Designing a minibinder against the effector binding domain of a bacterial transcription activator

The target is the effector binding domain of a bacterial transcription activator from Methanomicrobia. Every structure and every binding outcome described here was computed by a model, and none was measured.

Target sequence: MSSREGVWHTRTHKGPYETCESTYLELFASIEKQSLTICGPIREAYPNDPRTVPPEEIITEIFVPVK
Starting binder, the first reference: GKLKDLKAAVEVFKKMTLKDKNGNEFKVKDMEVEVELDKKGKPVVSLTAKDYKKVSKSQLLAVLSTLRMLVAIPDAGGSKKDLINFLRAVAKAQ

Predicted starting complex, target first:
Amino acid sequence: MSSREGVWHTRTHKGPYETCESTYLELFASIEKQSLTICGPIREAYPNDPRTVPPEEIITEIFVPVK
Amino acid sequence: GKLKDLKAAVEVFKKMTLKDKNGNEFKVKDMEVEVELDKKGKPVVSLTAKDYKKVSKSQLLAVLSTLRMLVAIPDAGGSKKDLINFLRAVAKAQ
Repeated sequence: MSSREGVWHTRTHKGPYETCESTYLELFASIEKQSLTICGPIREAYPNDPRTVPPEEIITEIFVPVK
Repeated sequence: GKLKDLKAAVEVFKKMTLKDKNGNEFKVKDMEVEVELDKKGKPVVSLTAKDYKKVSKSQLLAVLSTLRMLVAIPDAGGSKKDLINFLRAVAKAQ
């Protein structure tokens, strides 16, 4: 049985939600370049409230599990 | 509480049809969508496709974009406001 388990490829996006797509495209390209495969749920976390900060300070944490 | 309202909004979202960047319609229920709260009470969303080869990156990103807006905007009074924001976001994303 393989001992390799999934790891997280992560990005912290700083900016308006509308610009998150470019961060994802960059992350997906990196995963493909390393010949990795997405192996579970993609997760996002939102550590700050988008209504309490300027748009350029909005934080989206992105977690992609790969193997 | 907040998690119950978020889960209710996500259940409405799961019943929707979205458009990808090419205008092609697809159903959100073709993916698994979940919301949780972390240890600090902040929302965390999860999106899984059963077969990532059958879901375009555009579709995946459209679902993530809508889910992000639905979940991350503070709930000022209920799931109905979140649903309206979601529908407006979907309409603008095409």

1. The first design carried one change, Leu47 to Phe, in the binder's strand 4. Leu47 paired with the target's Ile42 through a backbone-to-backbone hydrogen bond. With Leu47 to Phe in place, the binder was predicted to underperform the reference by a wide margin, so Leu47 stayed. Phe47 kept the backbone pairing and its ring packed against Ile42, but binder residues Pro43, Val45 and Leu64 each lost a packing contact nearby. The larger ring probably fitted poorly in a space that suited leucine.

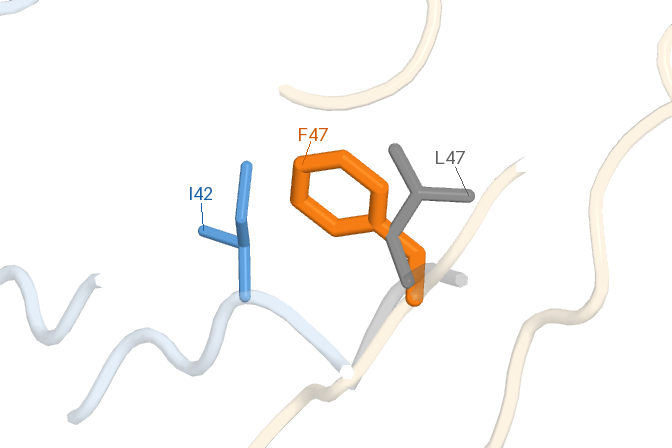
Leu47 to Phe beside the target's Ile42, with the old side chain in gray, the new one in orange and the target residue in blue. In every panel, a dashed line is a polar contact in that particular model; the text goes by what most predictions agree on, which may be fewer bonds.

2. This design combined Val44 to Asp, in strand 4, with Lys57 to Ile, in helix 2. Val44 had lightly touched the target's Glu44 and Ala45, while Lys57 lay against Phe28. With Val44 to Asp and Lys57 to Ile, the predicted affinity of the binder for the target fell sharply, and neither change was kept. Asp44 formed a salt bridge with the target's Arg43, and Ile57 packed on Leu25 and Phe28, so the local contacts do not explain the drop. One possible cost was placing a negative charge near the target's Glu44, but the two changes were not separated.

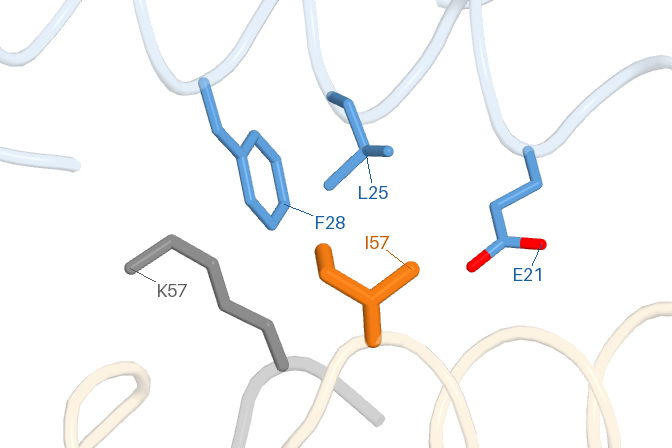
Lys57 to Ile, shown with the target's Glu21, Leu25 and Phe28.

3. Next came Arg68 to Met, in helix 2. Arg68 packed on the target's Tyr17, Cys20 and Tyr46 and made a salt bridge with Glu44. As for Arg68 to Met, the binder was predicted to end up binding about as well as before, and the reference was left unchanged. Met68 lost the salt bridge but packed on His13, Tyr17, Cys20, Tyr24, Glu44 and Thr60 of the target. That broad contact from a long, nonpolar side chain may have made up for the missing charge pair.

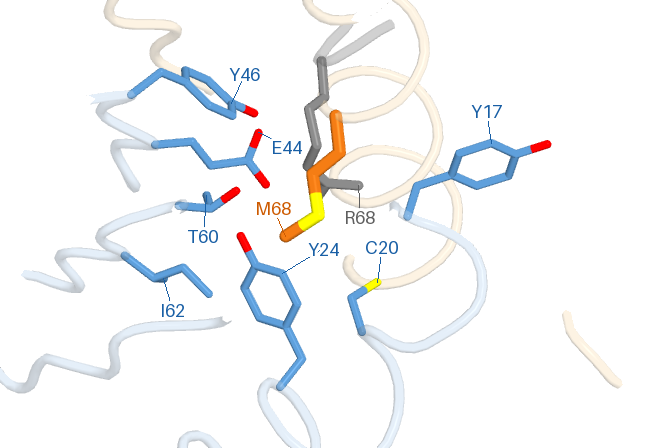
Arg68 to Met among target residues including Tyr17, Cys20, Tyr24, Glu44 and Tyr46.

4. Two helix 2 residues changed together here: Leu64 to Ala and Ala72 to Ser. Leu64 packed on the target's Tyr24 and Ile42, and Ala72 on Tyr17 and Tyr46. With Leu64 to Ala and Ala72 to Ser installed, the model expected an inferior binder, and the reference stood. Ala64 made only slight contact with Tyr24 and Glu44, and Ser72 moved its packing to Pro50. Lost nonpolar surface is a likely reason, though the pair does not show which position mattered more.

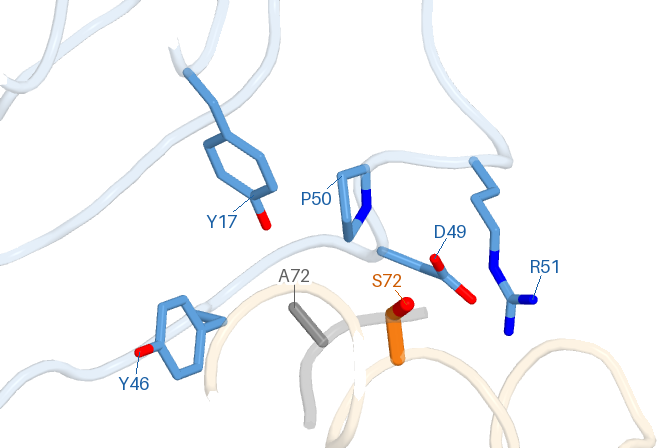
Ala72 to Ser, shown with the target's Tyr17, Tyr46, Asp49, Pro50 and Arg51.

5. This design joined Val44 to Trp with Arg68 to Glu. In the reference, Val44 only grazed the target's Glu44 and Ala45, whereas Arg68 packed on Tyr17, Cys20 and Tyr46 and paired with Glu44 by charge. Entry for the Val44 to Trp and Arg68 to Glu variant of this binder. Verdict: predicted to be an equivalent binder, and not carried forward. Trp44 packed on the target's Arg43 and Ala45, while Glu68 kept contact with Tyr17 but sat near the like-charged Glu44. Added packing by the tryptophan may have offset that repulsion.

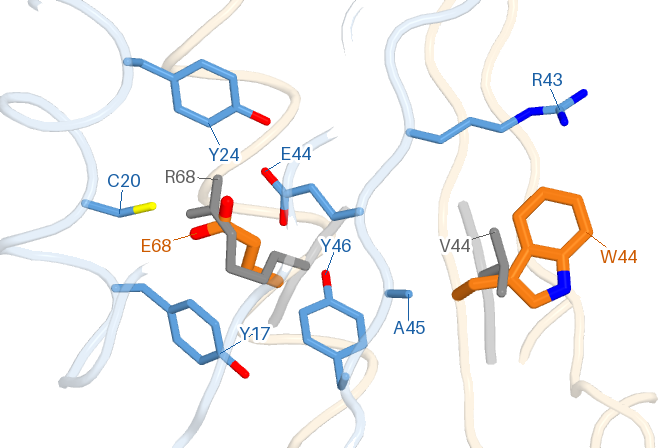
Val44 to Trp and Arg68 to Glu, with target residues including Tyr17, Arg43, Glu44 and Ala45.

6. Strand position 47 was changed again, this time from Leu47 to Gln. The leucine still held its backbone-to-backbone hydrogen bond with the target's Ile42. The thing to know about Leu47 to Gln is that it was predicted to weaken the interaction with the target severely, so the leucine was retained. The model could not place Gln47 reliably, which leaves no dependable contacts to describe. A polar side chain was probably a poor substitute for leucine beside the nonpolar Ile42.

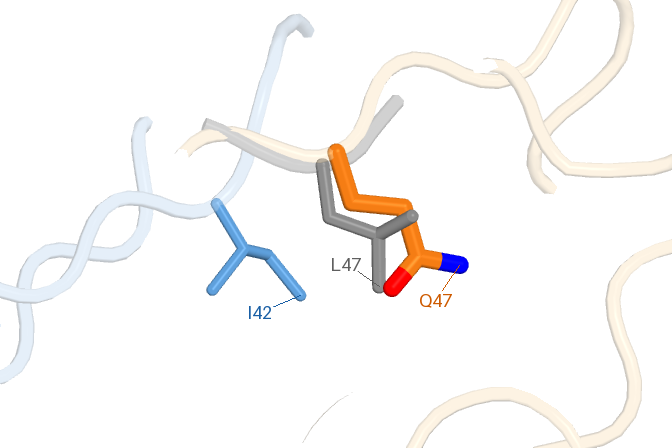
Leu47 to Gln beside the target's Ile42.

7. Ser46 to Gln, in strand 4, was paired with Arg68 to Gly, in helix 2. Ser46 hydrogen-bonded to the target's Arg43, and Arg68 had its packing on Tyr17, Cys20 and Tyr46 as well as its salt bridge with Glu44. With Ser46 to Gln and Arg68 to Gly in place, the binder appeared, in the model, to fall far behind the reference, which did not change. Gln46 packed on the target's Pro41 and Arg43, while Gly68 was left with a hydrogen bond from its backbone to Tyr17. Removing the whole side chain at 68 may have been costly, but the effect of Gln46 is unresolved.

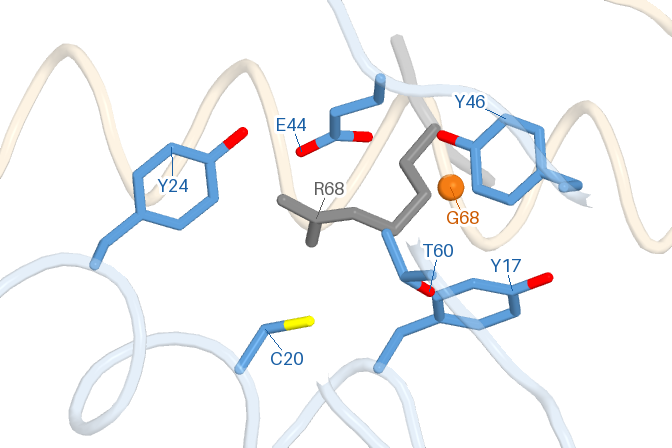
Arg68 to Gly, shown with target residues including Tyr17, Cys20, Tyr24, Glu44 and Tyr46.

8. Leu61 to Met was a single change in helix 2. Leu61 packed on the target's Glu21, Tyr24, Leu25 and Phe28. With Leu61 to Met, the binder's predicted affinity for the target fell, and Leu61 was kept. Met61 still packed on Glu21 and Tyr24 but no longer on Leu25 or Phe28. The likeliest reason is that lost nonpolar contact, since methionine, though also nonpolar, did not cover the same surface.

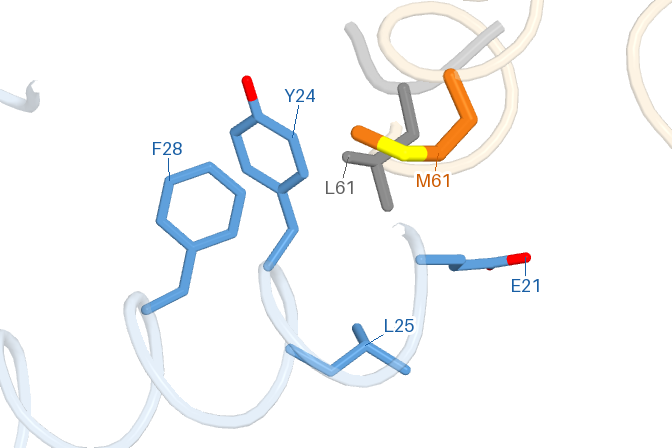
Leu61 to Met among the target's Glu21, Tyr24, Leu25 and Phe28.

9. Tyr52 to Lys altered the loop between strand 4 and helix 2. Tyr52 packed on the target's Ile38, and its side chain hydrogen-bonded to the backbone of Gly40. As for Tyr52 to Lys, the binder was predicted to bind about as well as before, and the change was not adopted. Lys52 only brushed Ile38 and had no hydrogen bond to Gly40. Elsewhere, binder Val44 gained packing on Ala45 and Ile73 on Arg51, which may have compensated.

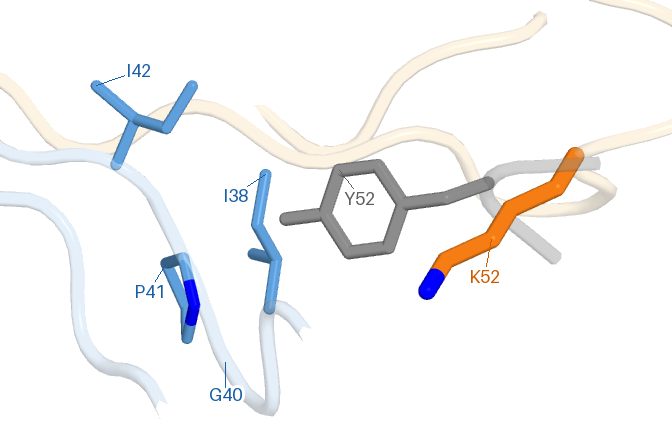
Tyr52 to Lys near the target's Ile38, Gly40, Pro41 and Ile42.

10. Two strand 4 changes were made together: Gly41 to Asn and Thr48 to Asp. Gly41 had no steady contact with the target, and Thr48 made slight contact with Pro41. With Gly41 to Asn and Thr48 to Asp installed, the binder was expected to prove superior, and both changes entered the reference. Asn41 still lacked a steady contact, while Asp48 packed on Pro41. Binder Glu36 also gained a salt bridge with the target's Arg43. Added negative charge near a basic target surface may have helped, but the two changes were not tested apart.

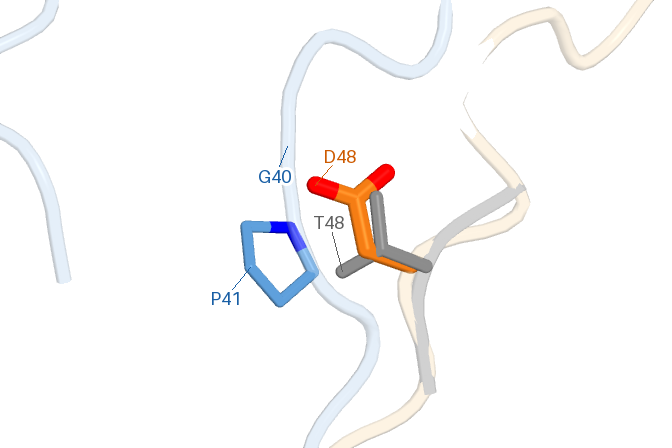
Thr48 to Asp, shown with the target's Gly40 and Pro41.

11. On the updated reference, Leu64 to Lys was combined with Ile73 to Thr, both in helix 2. Leu64 packed on the target's Tyr24 and Ile42, and Ile73 lightly touched Pro50 and Arg51. Entry for the Leu64 to Lys and Ile73 to Thr variant of this binder. Verdict: predicted to be a badly impaired binder, so both original residues remained. Neither new side chain was placed reliably. A charged lysine is a poor match for the nonpolar surroundings at 64, a plausible reason, although the threonine may have contributed.

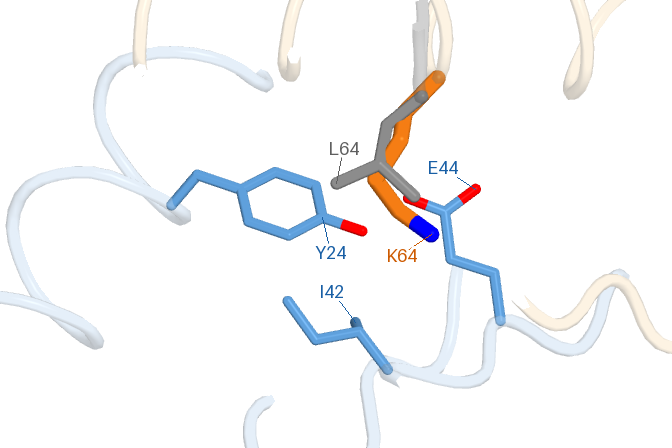
Leu64 to Lys, shown with the target's Tyr24, Ile42 and Glu44.

12. This design paired Glu36 to Gln, in strand 3, with Lys57 to Gly, in helix 2. Glu36 formed a salt bridge with the target's Arg43, and Lys57 packed on Phe28. The thing to know about Glu36 to Gln with Lys57 to Gly is that the pair was predicted to weaken the interaction with the target, and neither was kept. Both new residues lacked steady target contacts. Losing the charge pair and the lysine side chain together fits the decline, without showing how much each contributed.

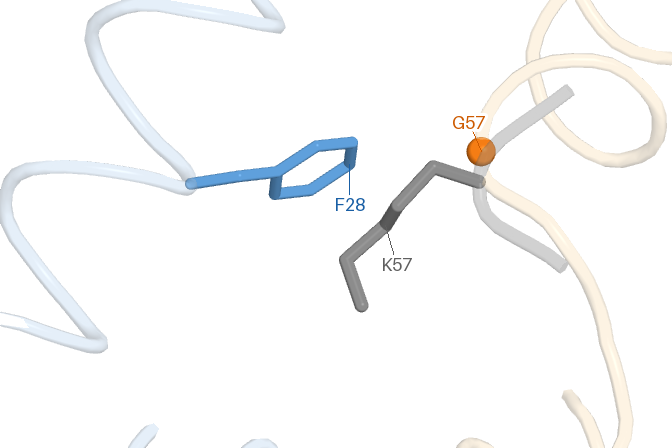
Lys57 to Gly beside the target's Phe28.

13. Pro74 to Tyr and Ala76 to Lys were introduced together near the end of helix 2. Pro74 packed on the target's Asp49 and Arg51, while Ala76 had no steady contact. With Pro74 to Tyr and Ala76 to Lys in place, the binder was predicted to outbind the reference, and both changes were carried forward. Tyr74 made no steady contact, and Lys76 only skimmed Arg51. Between them, however, Asp75 gained packing on Pro50 and a hydrogen bond from its backbone to Arg51. The new side chains' own contacts do not explain the gain.

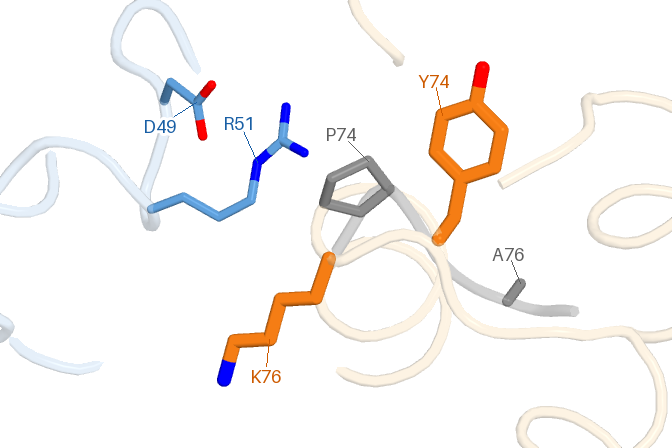
Pro74 to Tyr and Ala76 to Lys near the target's Asp49 and Arg51.

14. Asp48 to Ile, in strand 4, was joined with Arg68 to Tyr, in helix 2. Asp48 now made a salt bridge with the target's Arg4 and packed on Pro41; Arg68 packed on Tyr17, Cys20 and Tyr46 and made its salt bridge with Glu44. With Asp48 to Ile and Arg68 to Tyr, the predicted affinity for the target dropped steeply, and the reference was unchanged. Neither replacement was placed reliably. Losing two charge pairs at once is a reasonable suspect, but the changes cannot be judged separately.

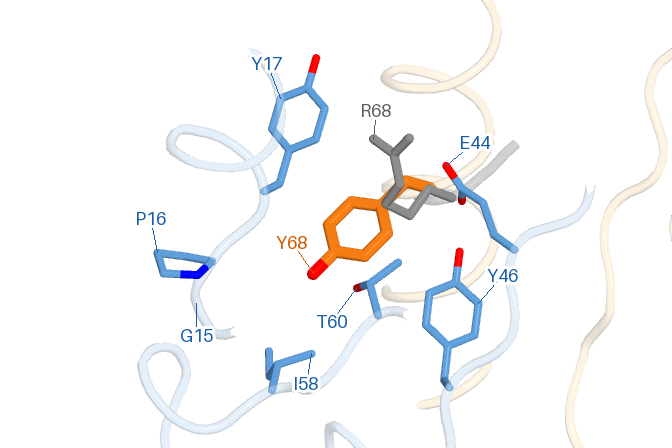
Arg68 to Tyr, shown with target residues including Tyr17, Glu44, Tyr46 and Thr60.

15. Lys50 to Glu reversed a charge in the loop after strand 4. The backbone of Lys50 had hydrogen-bonded to the target's Arg4. As for Lys50 to Glu, the binder was predicted to bind about as well as before, so the lysine stayed. Glu50 had no steady target contact, while Lys76 gained packing on Arg51. The original contact probably contributed little, and the new negative charge did not form a pair with Arg4.

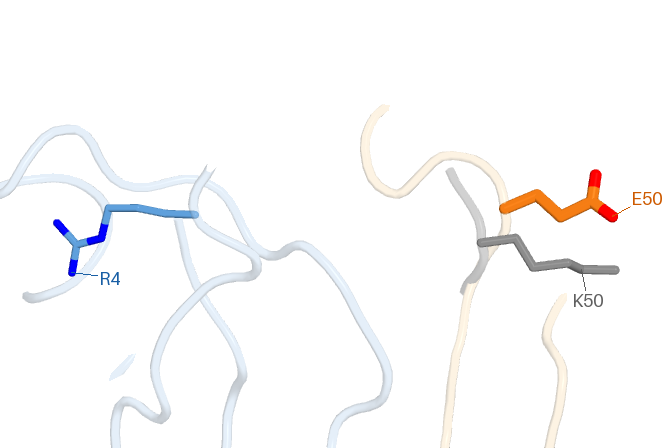
Lys50 to Glu near the target's Arg4.

16. Val44 to Ala tested a smaller side chain in strand 4. Val44 only lightly touched the target's Glu44 in this reference. With Val44 to Ala installed, the binder was expected to prove equivalent, and Val44 was retained. Ala44 touched Glu44 and Tyr46 just as lightly. With so little contact before or after, the loss of side-chain bulk probably mattered little.

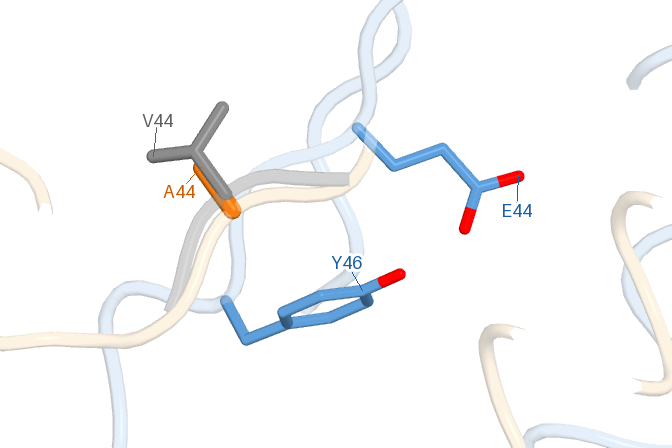
Val44 to Ala, shown with the target's Glu44 and Tyr46.

17. Asp75 to Phe was a single change near the end of helix 2. Asp75 packed on the target's Pro50, and its backbone hydrogen-bonded to Arg51. Entry for the Asp75 to Phe variant of this binder. Verdict: predicted to be an improved binder, and Phe75 joined the reference. It kept the backbone hydrogen bond to Arg51 and packed on Tyr46, Asp49 and Pro50. A large aromatic side chain probably suited this surface by covering more of it than aspartate could.

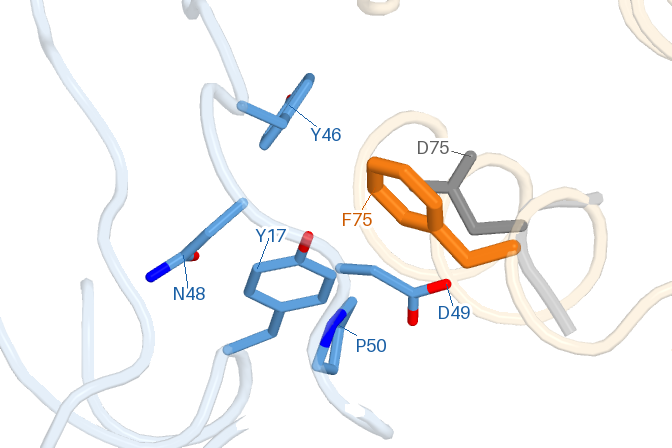
Asp75 to Phe among the target's Tyr17, Tyr46, Asn48, Asp49 and Pro50.

18. Pro43 to Thr, in strand 4, was combined with Tyr52 to Lys, in the following loop. Pro43 packed on the target's Tyr46 and shared a backbone-to-backbone hydrogen bond with it. Tyr52 packed on Ile38 and Gly40, with its side chain hydrogen-bonded to the backbone of Gly40. The thing to know about Pro43 to Thr with Tyr52 to Lys is that the pair was predicted to weaken the interaction with the target greatly, and neither was adopted. Thr43 kept the packing but lost the hydrogen bond, and Lys52 made only slight contacts. Losing anchors at both sites may explain the fall, though their shares are unknown.

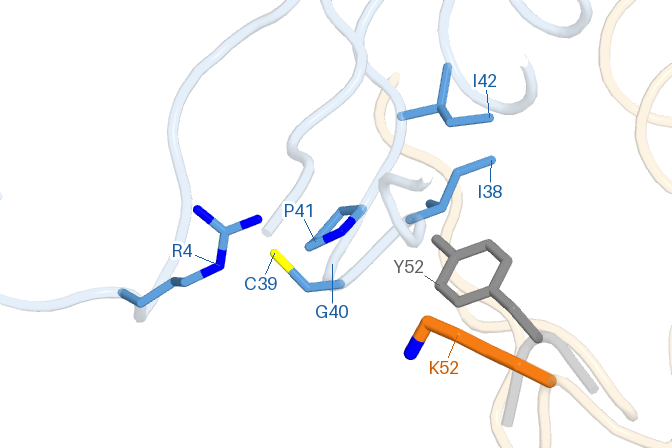
Tyr52 to Lys, shown with target residues including Arg4, Ile38, Gly40 and Pro41.

The best design overall was the reference carrying Asn41, Asp48, Tyr74, Phe75 and Lys76, predicted to bind far better than the starting binder.

Final binder: GKLKDLKAAVEVFKKMTLKDKNGNEFKVKDMEVEVELDKKNKPVVSLDAKDYKKVSKSQLLAVLSTLRMLVAIYFKGGSKKDLINFLRAVAKAQ

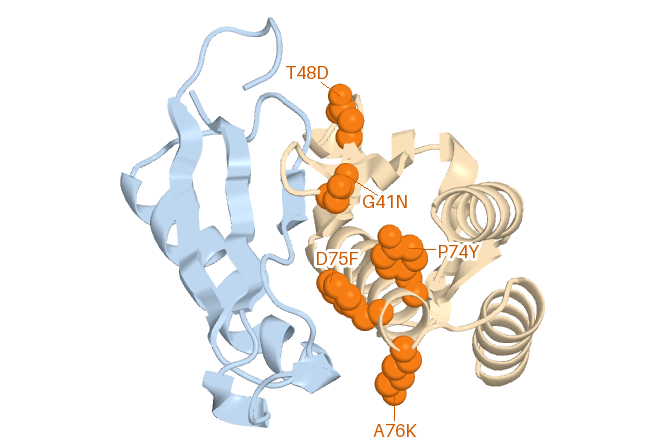
The whole final complex, with the target in pale blue, the binder in pale orange and the side chains that differ from the start as orange spheres.

What this target wants, according to these predictions, is a binder that pairs strand 4 with the target's strand around Ile42 to Tyr46 and lays a largely nonpolar helix 2 across Tyr17, Tyr24 and Phe28. Position 47 favors leucine: both a larger aromatic and a polar replacement were predicted to be very costly. Position 61 also favors leucine over methionine. Position 64 appears to want a sizeable nonpolar side chain, although its alanine and lysine variants each came with another change.

At the end of helix 2, the predictions favor a large aromatic at 75, facing Tyr46, Asp49 and Pro50. Tyr74 and Lys76 came as a helpful pair whose separate effects are unknown. Acidic residues at 36 and 48 suit the target's Arg43 and Arg4, but the evidence for each comes from combined changes. Position 68 tolerated methionine, and glutamate alongside Trp44, so its salt bridge does not look indispensable; glycine and tyrosine there are riskier, with the doubt that each had a partner.

Position 44 tolerated alanine, and tryptophan alongside Glu68, while aspartate appeared only in a poor pair. Position 50 accepted a charge reversal. Lysine at 52 was tolerated alone in the starting binder but not alongside Thr43 in a later one, so keeping both Pro43 and Tyr52 is the cautious choice. Above all, the predictions advise against putting polar or charged side chains where leucines meet the target's nonpolar surface.